# Nanobody design review: an Enterobacterales plasmid stabilization protein

The starting nanobody lay across a strand and the neighbouring helices of its target, a plasmid stabilization protein from Enterobacterales. All structures and binding outcomes here were predicted, not measured.

Target: MVASAVVFIYSDTAKMTMQTIAYFLRSHQIEPRPVLEKILDEFEEKTRVFSAGSPICAELLALGCAKYRECNTADGYRVLYSINDKEKVIYVHAVLSQRQNIANLLFNRILEWQR

Starting design: DVQLVESGGGLVQPGGSLRLSCAASGFTVNDYGMGWFRQAPGKEREFIGGIKKGSDTLYYAVSVKGRFTISRDNSKNTLYLQMNSLRPEDTAVYYCAAMDSNYPPLFKDEAYWGQGTLVTVSS

Co-folded model of the target and the binder:
């Protein structure tokens, strides 16, 4: 068995969505770093052992898109991710609060369609 | 005091390889998130990838997936960036960063930066 580090690939969309959360938190005088770190640490812990353990995103699946899985964190955030079946690589596509509409990301072409 | 010194930049042809080094002093690299960024003329500083503090967890931007490899040598207190299959769009000043965070920095004040090393990919 090849013992390798788990590799996470962050998209530009993921960066943009994390920045949105950070700007919102700062506008309410909350430091973003501890909040985002907790989200990502929980996400990484859950996916490191069993990357396919989280369900396919139901909102996107209802629109015919099965590409994305979502990890819901205890503090009410959603991490949208996918897995390359051939590699132990996890793609992070977005980090969202529960109030953000994932379908709007797909409709506005921020997320990719995949048949 | 605290210092990050990048080296290994230069001119290389498309398809070529370079290895960048980031020698750290004044702190232990394993105690911080360490990463590489680049900035092309007229563009924002772009996250390339990083390594989580105290761990072997690696992060990469999608633009460099499969071509660039980050490693850390704690005995030399040095971070490396192996760049393969270089393209003209990889031309930039490459910066090493130390971050008191386990996620890519969203703002400049979230990281301590080195001075940069220039990589030019041109035929």
């Amino acid at each position: 068995m090849v013992a390798s580090a788990v590799v996470f690939i962050y998209s530009d969309t993921a960066k943009m969505t994390m920045q949105t959360i950070a700007y919102f938190l700062r506008s309410h005088q909350i430091e973003p770093r501890p909040v985002l770190e907790k989200i990502l640490d929980e996400f990484e812990e859950k996916t490191r052992v069993f990357s396919a353990g989280s369900p396919i995103c139901a909102e996107l699946l209802a629109l015919g898109c099965a590409k994305y899985r979502e990890c819901n964190t205890a503090d009410g955030y959603r991490v949208l991710y996918s897995i390359n079946d051939k590699e132990k690589v996890i793609y992070v596509h977005a980090v969202l609060s529960q109030r953000q509409n994932i379908a709007n990301l797909l409709f506005n072409r921020i997320l990719e369609w995949q048949r | 005091d605290v210092q990050l010194v990048e080296s290994g930049g230069g001119l290389v042809q498309p398809g070529g390889s370079l290895r960048l080094s980031c020698a750290a002093s004044g702190f232990t690299v394993n105690d911080y998130g360490m990463g590489w960024f680049r900035q092309a003329p007229g563009k924002e500083r772009e996250f390339i990838g990083g390594i989580k503090k105290g761990s072997d967890t690696l992060y990469y931007a999608v633009s460099v997936k499969g071509r660039f490899t980050i490693s850390r040598d704690n005995s030399k207190n040095t971070l490396y960036l192996q760049m393969n299959s270089l393209r003209p769009e990889d031309t930039a000043v490459y910066y090493c960063a130390a971050m008191d965070s386990n996620y890519p920095p969203l703002f400049k004040d979230e990281a301590y930066w080195g001075q940069g090393t220039l990589v030019t990919v041109s035929s």

Numbering is sequential along each chain, and residues are the binder's unless marked as the target's.

Leu58 and Tyr60 paired backbones with the target strand at Phe8 and Tyr10. In CDR2, Tyr59 rested on those two rings and joined Lys52 in bonding to target Glu44. Framework Lys65 formed a salt bridge with target Glu87, while CDR3 lay along the helices.

## CDR2 on the strand, CDR3 on the helices

Trial 1 put asparagine in place of Lys52 and Phe107, valine in place of Leu58 and leucine in place of Tyr103. The originals touched target Glu44, Ala22, Phe8 and Leu40, respectively. The prediction was that this may render the binder far less potent. No reliable pose emerged, leaving the cause open.

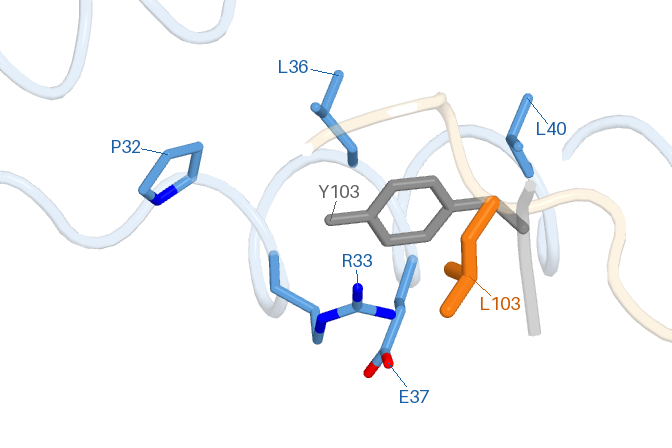
Leucine (orange) in place of Tyr103 (gray), with target Glu37 and Leu40 (blue). Each close-up shows one of several predicted models, with close polar atoms joined by dashes; a bond that most other predictions lack is treated as absent in the text.

Trial 2 put arginine in place of Lys53 and Tyr59, tyrosine in place of Asp56 and isoleucine in place of Phe107. Only Tyr59, at the strand, and Phe107, on target Ala22, Tyr23 and Arg26, had made substantial contact. The modelled binder held the target about as firmly. Arg53 and Arg59 formed salt bridges with target Glu37 and Glu44, perhaps offsetting the packing lost at 107. The baseline stayed.

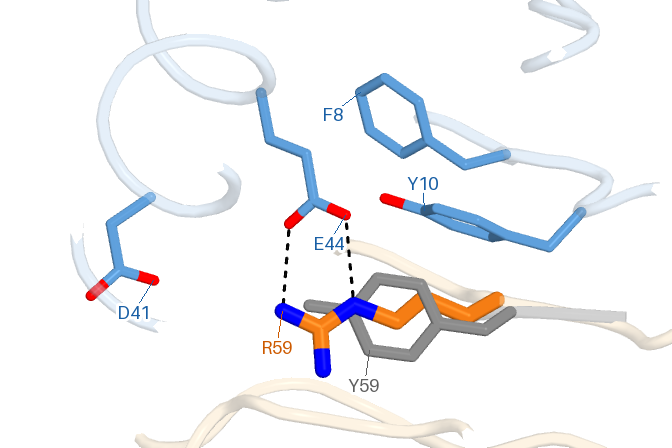
Arginine in place of Tyr59, with target Phe8, Tyr10 and Glu44.

Trial 3 put proline in place of Lys52, phenylalanine in place of Asp56, tyrosine in place of Asp100 and lysine in place of Ser101. Lys52 had paired with target Glu44, and the last two met target Arg33. The predicted interaction suffered greatly. No dependable pose showed why, though proline cannot form a salt bridge.

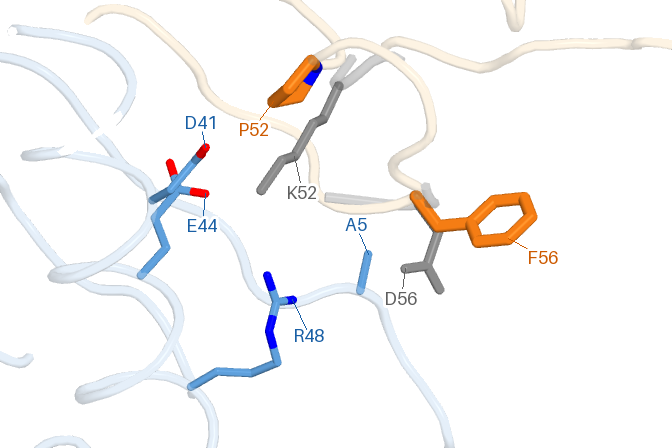
Phenylalanine in place of Asp56 and proline in place of Lys52, overlaid on the baseline pose with target Ala5 and Glu44.

Trial 4 put phenylalanine in place of Leu58 and Tyr103, arginine in place of Asn102 and glutamate in place of Leu106. The originals lay by target Phe8, Glu37 and Met18. The flag was a possible large affinity loss. The pose was uncertain, but a charge beside hydrophobic target Met18 may have been costly.

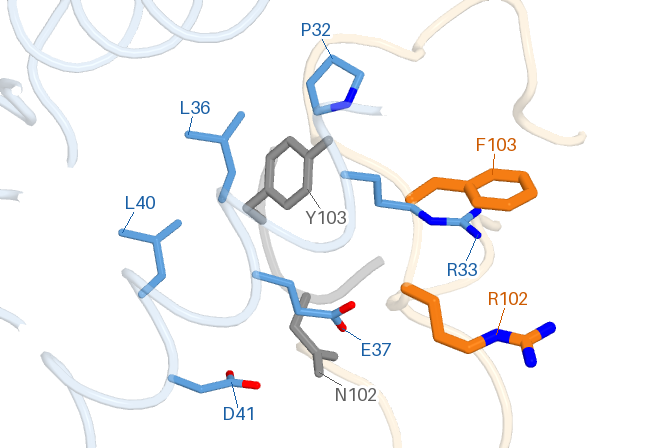
Phenylalanine in place of Tyr103 and arginine in place of Asn102, overlaid on the baseline pose with target Glu37 and Asp41.

Trial 5 put lysine in place of Tyr59, asparagine in place of Asp100, arginine in place of Ser101 and isoleucine in place of Tyr103. The old contacts included target Tyr10, Arg33 and Leu40. The variant was predicted to be far less potent, with no settled pose. Repulsion between Arg101 and target Arg33 was one possible cause.

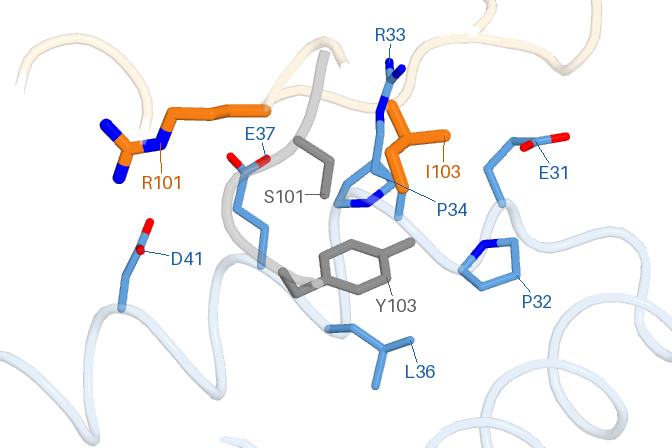
Isoleucine in place of Tyr103 and arginine in place of Ser101, overlaid on the baseline pose with target Arg33 and Glu37.

Trial 6 put threonine in place of Asp56, valine in place of Tyr59, lysine in place of Asp100 and leucine in place of Phe107. The last three had engaged target Tyr10, Arg33 and Tyr23. The modelled binder held the target far less firmly. It could not be placed reliably, so contacts offered no explanation.

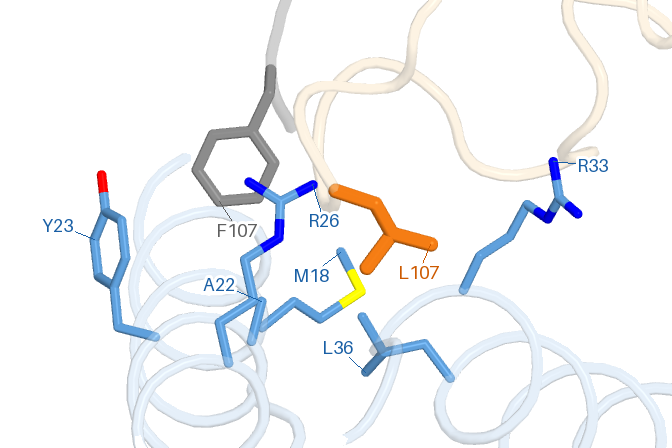
Leucine in place of Phe107, overlaid on the baseline pose with target Ala22, Tyr23 and Arg26.

Trial 7 put histidine in place of Lys52, phenylalanine in place of Leu58 and Asp100, and threonine in place of Phe107. The originals met target Glu44, Phe8, Arg33 and Arg26. The predicted interaction was essentially unaffected, and the baseline stayed. His52 and Tyr103 hydrogen-bonded to target Glu44 and backbone pairing extended to target Val6, possibly compensating for lost CDR3 packing.

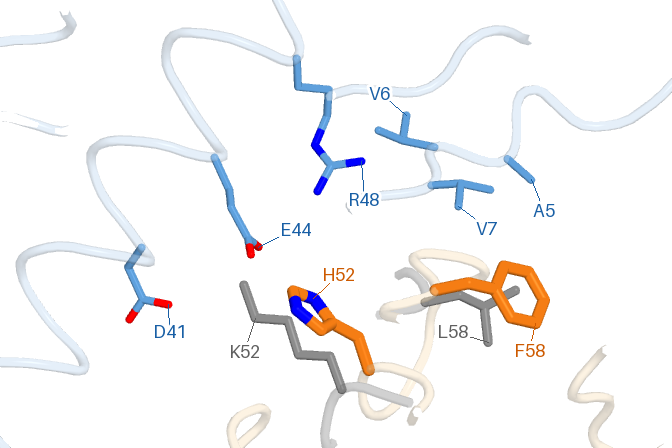
Phenylalanine in place of Leu58 and histidine in place of Lys52, with target Val6 and Glu44.

## CDR3 around target Arg33 and the acidic helix face

Trial 8 put leucine in place of Tyr59, arginine in place of Asp100, tyrosine in place of Asn102 and phenylalanine in place of Tyr103. The originals bordered target Glu44, Arg33 and Glu37. This was flagged as a possible affinity loss. Without a trustworthy pose, the missing hydroxyls at 59 and 103 were only suspects.

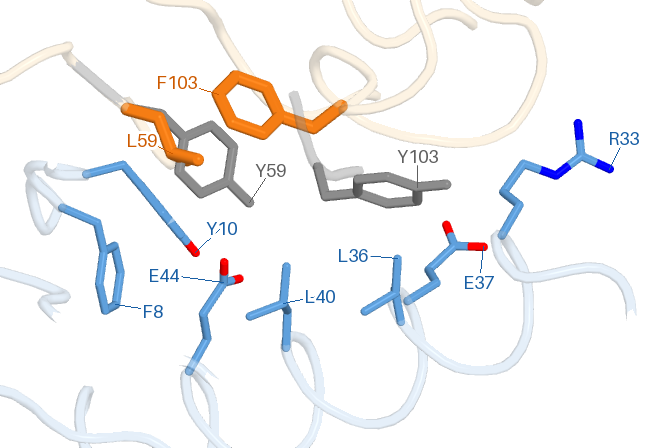
Phenylalanine in place of Tyr103 and leucine in place of Tyr59, overlaid on the baseline pose with target Tyr10, Leu40 and Glu44.

Trial 9 put glutamate in place of Asp100, valine in place of Ser101, arginine in place of Tyr103 and methionine in place of Leu106. The old contacts included target Arg33, Glu37, Leu40 and Met18. The variant was predicted to be more potent and became the baseline. Arg103 formed salt bridges with target Glu37, Asp41 and Glu44, Asp109 paired with target Arg33, and Phe107 reached target Leu36. Better charge matching probably contributed.

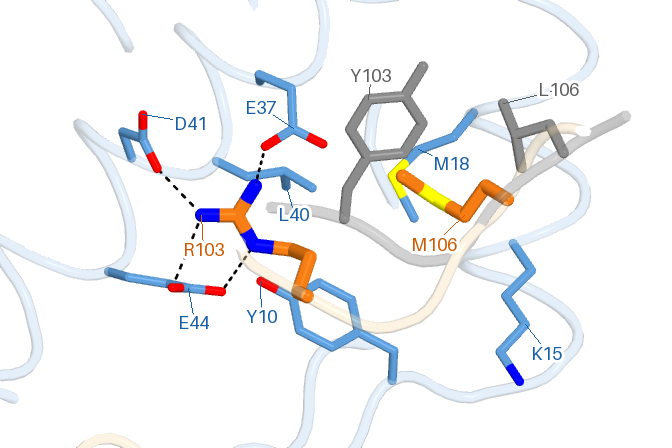
Arginine in place of Tyr103 and methionine in place of Leu106, with target Met18, Glu37, Asp41 and Glu44.

Trial 10 put tyrosine in place of Asn102 and Phe107, glutamate in place of Arg103 and proline in place of Asp109. The originals faced the target's acidic patch, Leu36 and Arg33. The modelled binder held the target far less firmly. No pose was convincing, but reversing the charge at 103 plausibly turned attraction into repulsion.

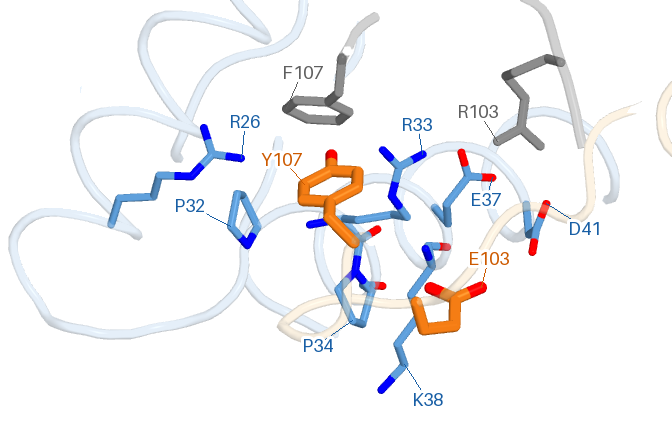
Tyrosine in place of Phe107 and glutamate in place of Arg103, overlaid on the baseline pose with target Arg33, Glu37 and Asp41.

Trial 11 put serine in place of Asp56, valine in place of Leu58, glutamate in place of Tyr59 and phenylalanine in place of Asp109. The first three lay along the target strand, and Asp109 paired with target Arg33. The predicted interaction suffered heavily. The pose was unresolved, though Glu59 may have repelled target Glu44.

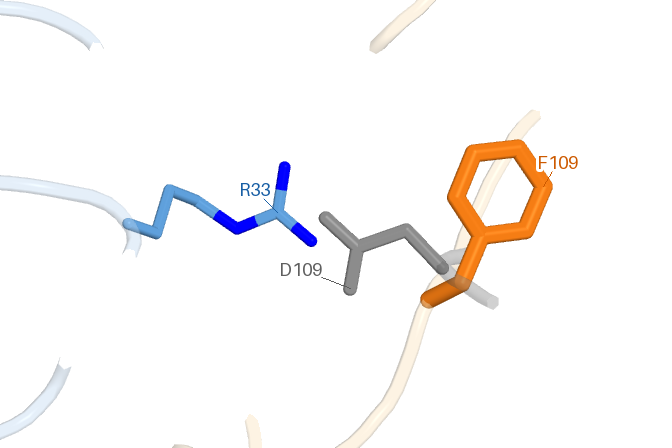
Phenylalanine in place of Asp109, overlaid on the baseline pose with target Arg33.

Trial 12 put glycine in place of Val101, tyrosine in place of Arg103, glutamine in place of Pro105 and leucine in place of Met106. Pro105 had no lasting contact, while the others met the target's Arg33, acidic patch and Met18. The flag was a possible affinity gain, and this became the baseline. Tyr103 packed along the helix and hydrogen-bonded to target Asp41 and Glu44, while Glu110 took over the salt bridge to target Arg33. Adding glycine and removing proline may have let the loop settle better.

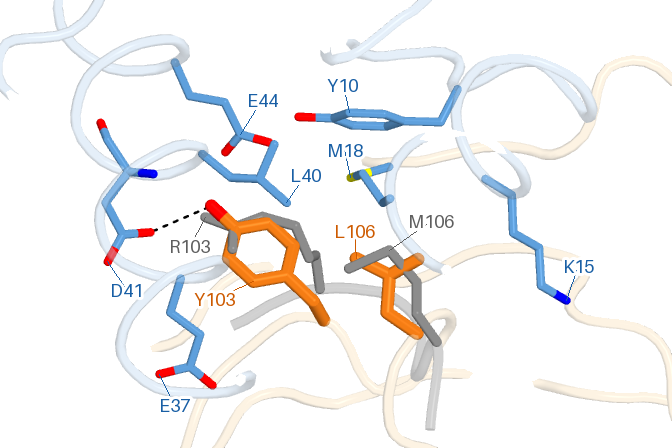
Tyrosine in place of Arg103 and leucine in place of Met106, with target Met18, Asp41 and Glu44.

Trial 13 put asparagine in place of Met99, which had leaned on target Arg33. This lone mutation was predicted to render the binder more potent and was carried forward. Asn99 hydrogen-bonded to that arginine, suggesting that a polar partner suited it better. Tyr60 also regained backbone pairing with target Tyr10, although Tyr103 lost its hydrogen bond to target Glu44.

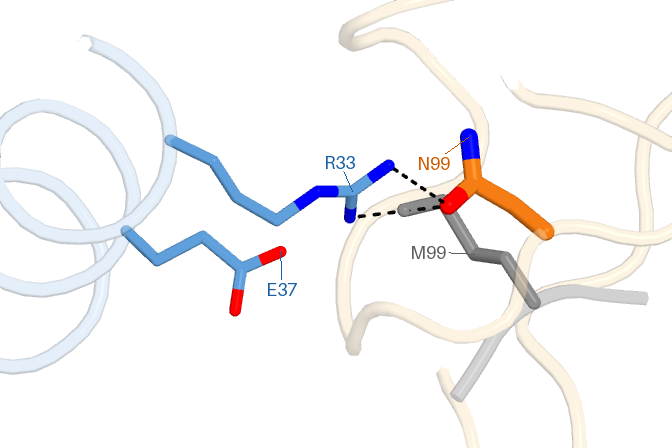
Asparagine in place of Met99, with target Arg33 and Glu37.

## Around target Tyr10 and Glu44

Trial 14 put glutamate in place of Asp56 and Gly101, histidine in place of Tyr59 and tryptophan in place of Gln105. The first two had only grazed the target, and the others rested on its Tyr10. The modelled binder held the target far less firmly. His59 kept the tyrosine's contacts and Trp105 added packing, but Glu101 sat near target Glu37 and backbone pairing with target Tyr10 disappeared. Repulsion and a loosened strand may have outweighed the packing.

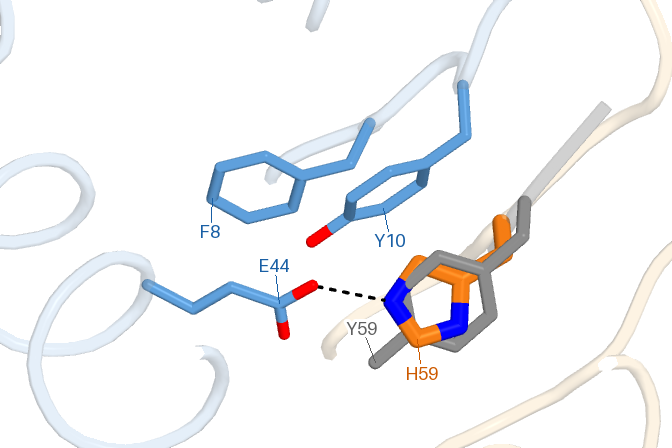
Histidine in place of Tyr59, with target Phe8, Tyr10 and Glu44.

Trial 15 put serine in place of Asp56 and Tyr59, tyrosine in place of Thr57 and glycine in place of Asn102. The old contacts included target Phe8, Tyr10, Glu37 and Glu44. The predicted interaction suffered greatly. Ser59 reached only target Tyr10 and Tyr57 turned to target Arg48, so lost packing on target Phe8 was a likely contributor.

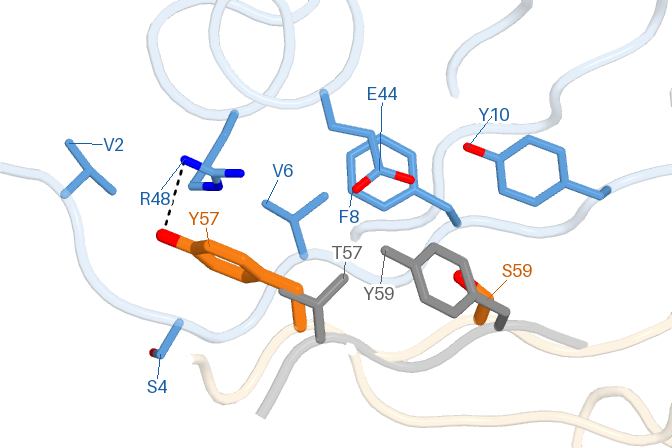
Tyrosine in place of Thr57 and serine in place of Tyr59, with target Phe8, Tyr10 and Arg48.

Trial 16 put lysine in place of Glu100, histidine in place of Tyr103, phenylalanine in place of Pro104 and aspartate in place of Lys108. Only Tyr103 had been closely engaged, along the target's acidic patch. The flag was a possible affinity loss. His103 touched just target Leu40, perhaps being too short to span the patch, and backbone pairing with target Tyr10 was lost.

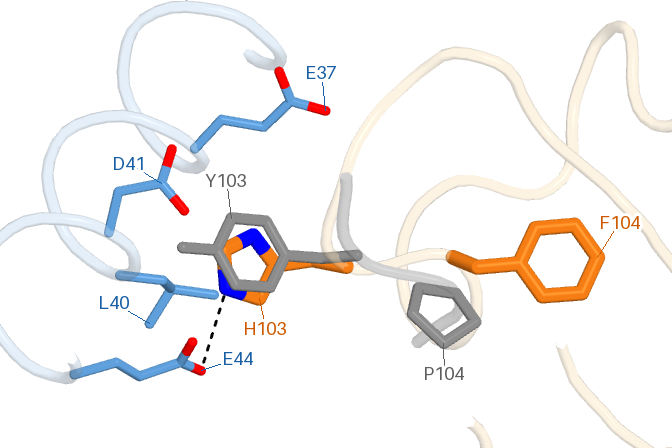
Histidine in place of Tyr103 and phenylalanine in place of Pro104, with target Leu40 and Asp41.

## The whole interface

The trial 13 design ranked best, with predicted binding far better than the start. Its net changes were Asn99, Glu100, Gly101 and Gln105.

Final design: DVQLVESGGGLVQPGGSLRLSCAASGFTVNDYGMGWFRQAPGKEREFIGGIKKGSDTLYYAVSVKGRFTISRDNSKNTLYLQMNSLRPEDTAVYYCAANEGNYPQLFKDEAYWGQGTLVTVSS

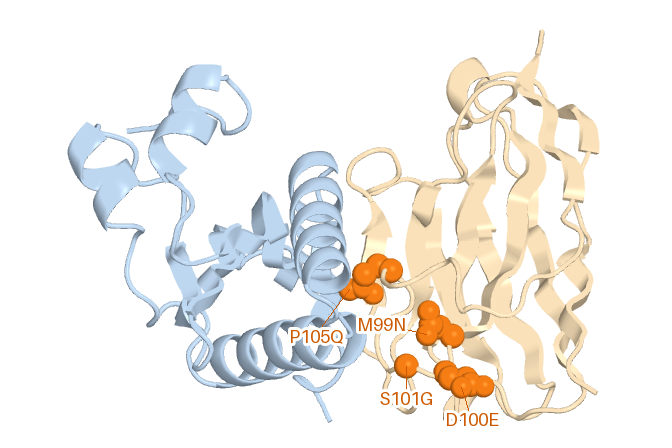
The final complex, with the target pale blue, the binder pale orange and side chains that differ from the start as orange spheres.

Along the strand, the predictions favored backbone pairing from Leu58, Tyr60 and Val62, flanked by Lys52 and Lys65 bridging to target Glu44 and Glu87. At 59 they favored tyrosine, which covered target Phe8 and Tyr10 and bonded to target Glu44, although arginine was tolerated in one combination.

On the helices, they favored a long hydrogen-bond donor at 103, tyrosine or arginine, and hydrophobic side chains at 106 and 107 against target Met18 and Leu36. Target Arg33 was best served by polar Asn99 and a nearby acid such as Glu110.

They disfavored combinations with acids at 59, 101 or 103, smaller side chains at 59 or 103, or, in most cases, weakened strand pairing. Only Asn99 was tested alone, so the other preferences remain inferences from grouped mutations.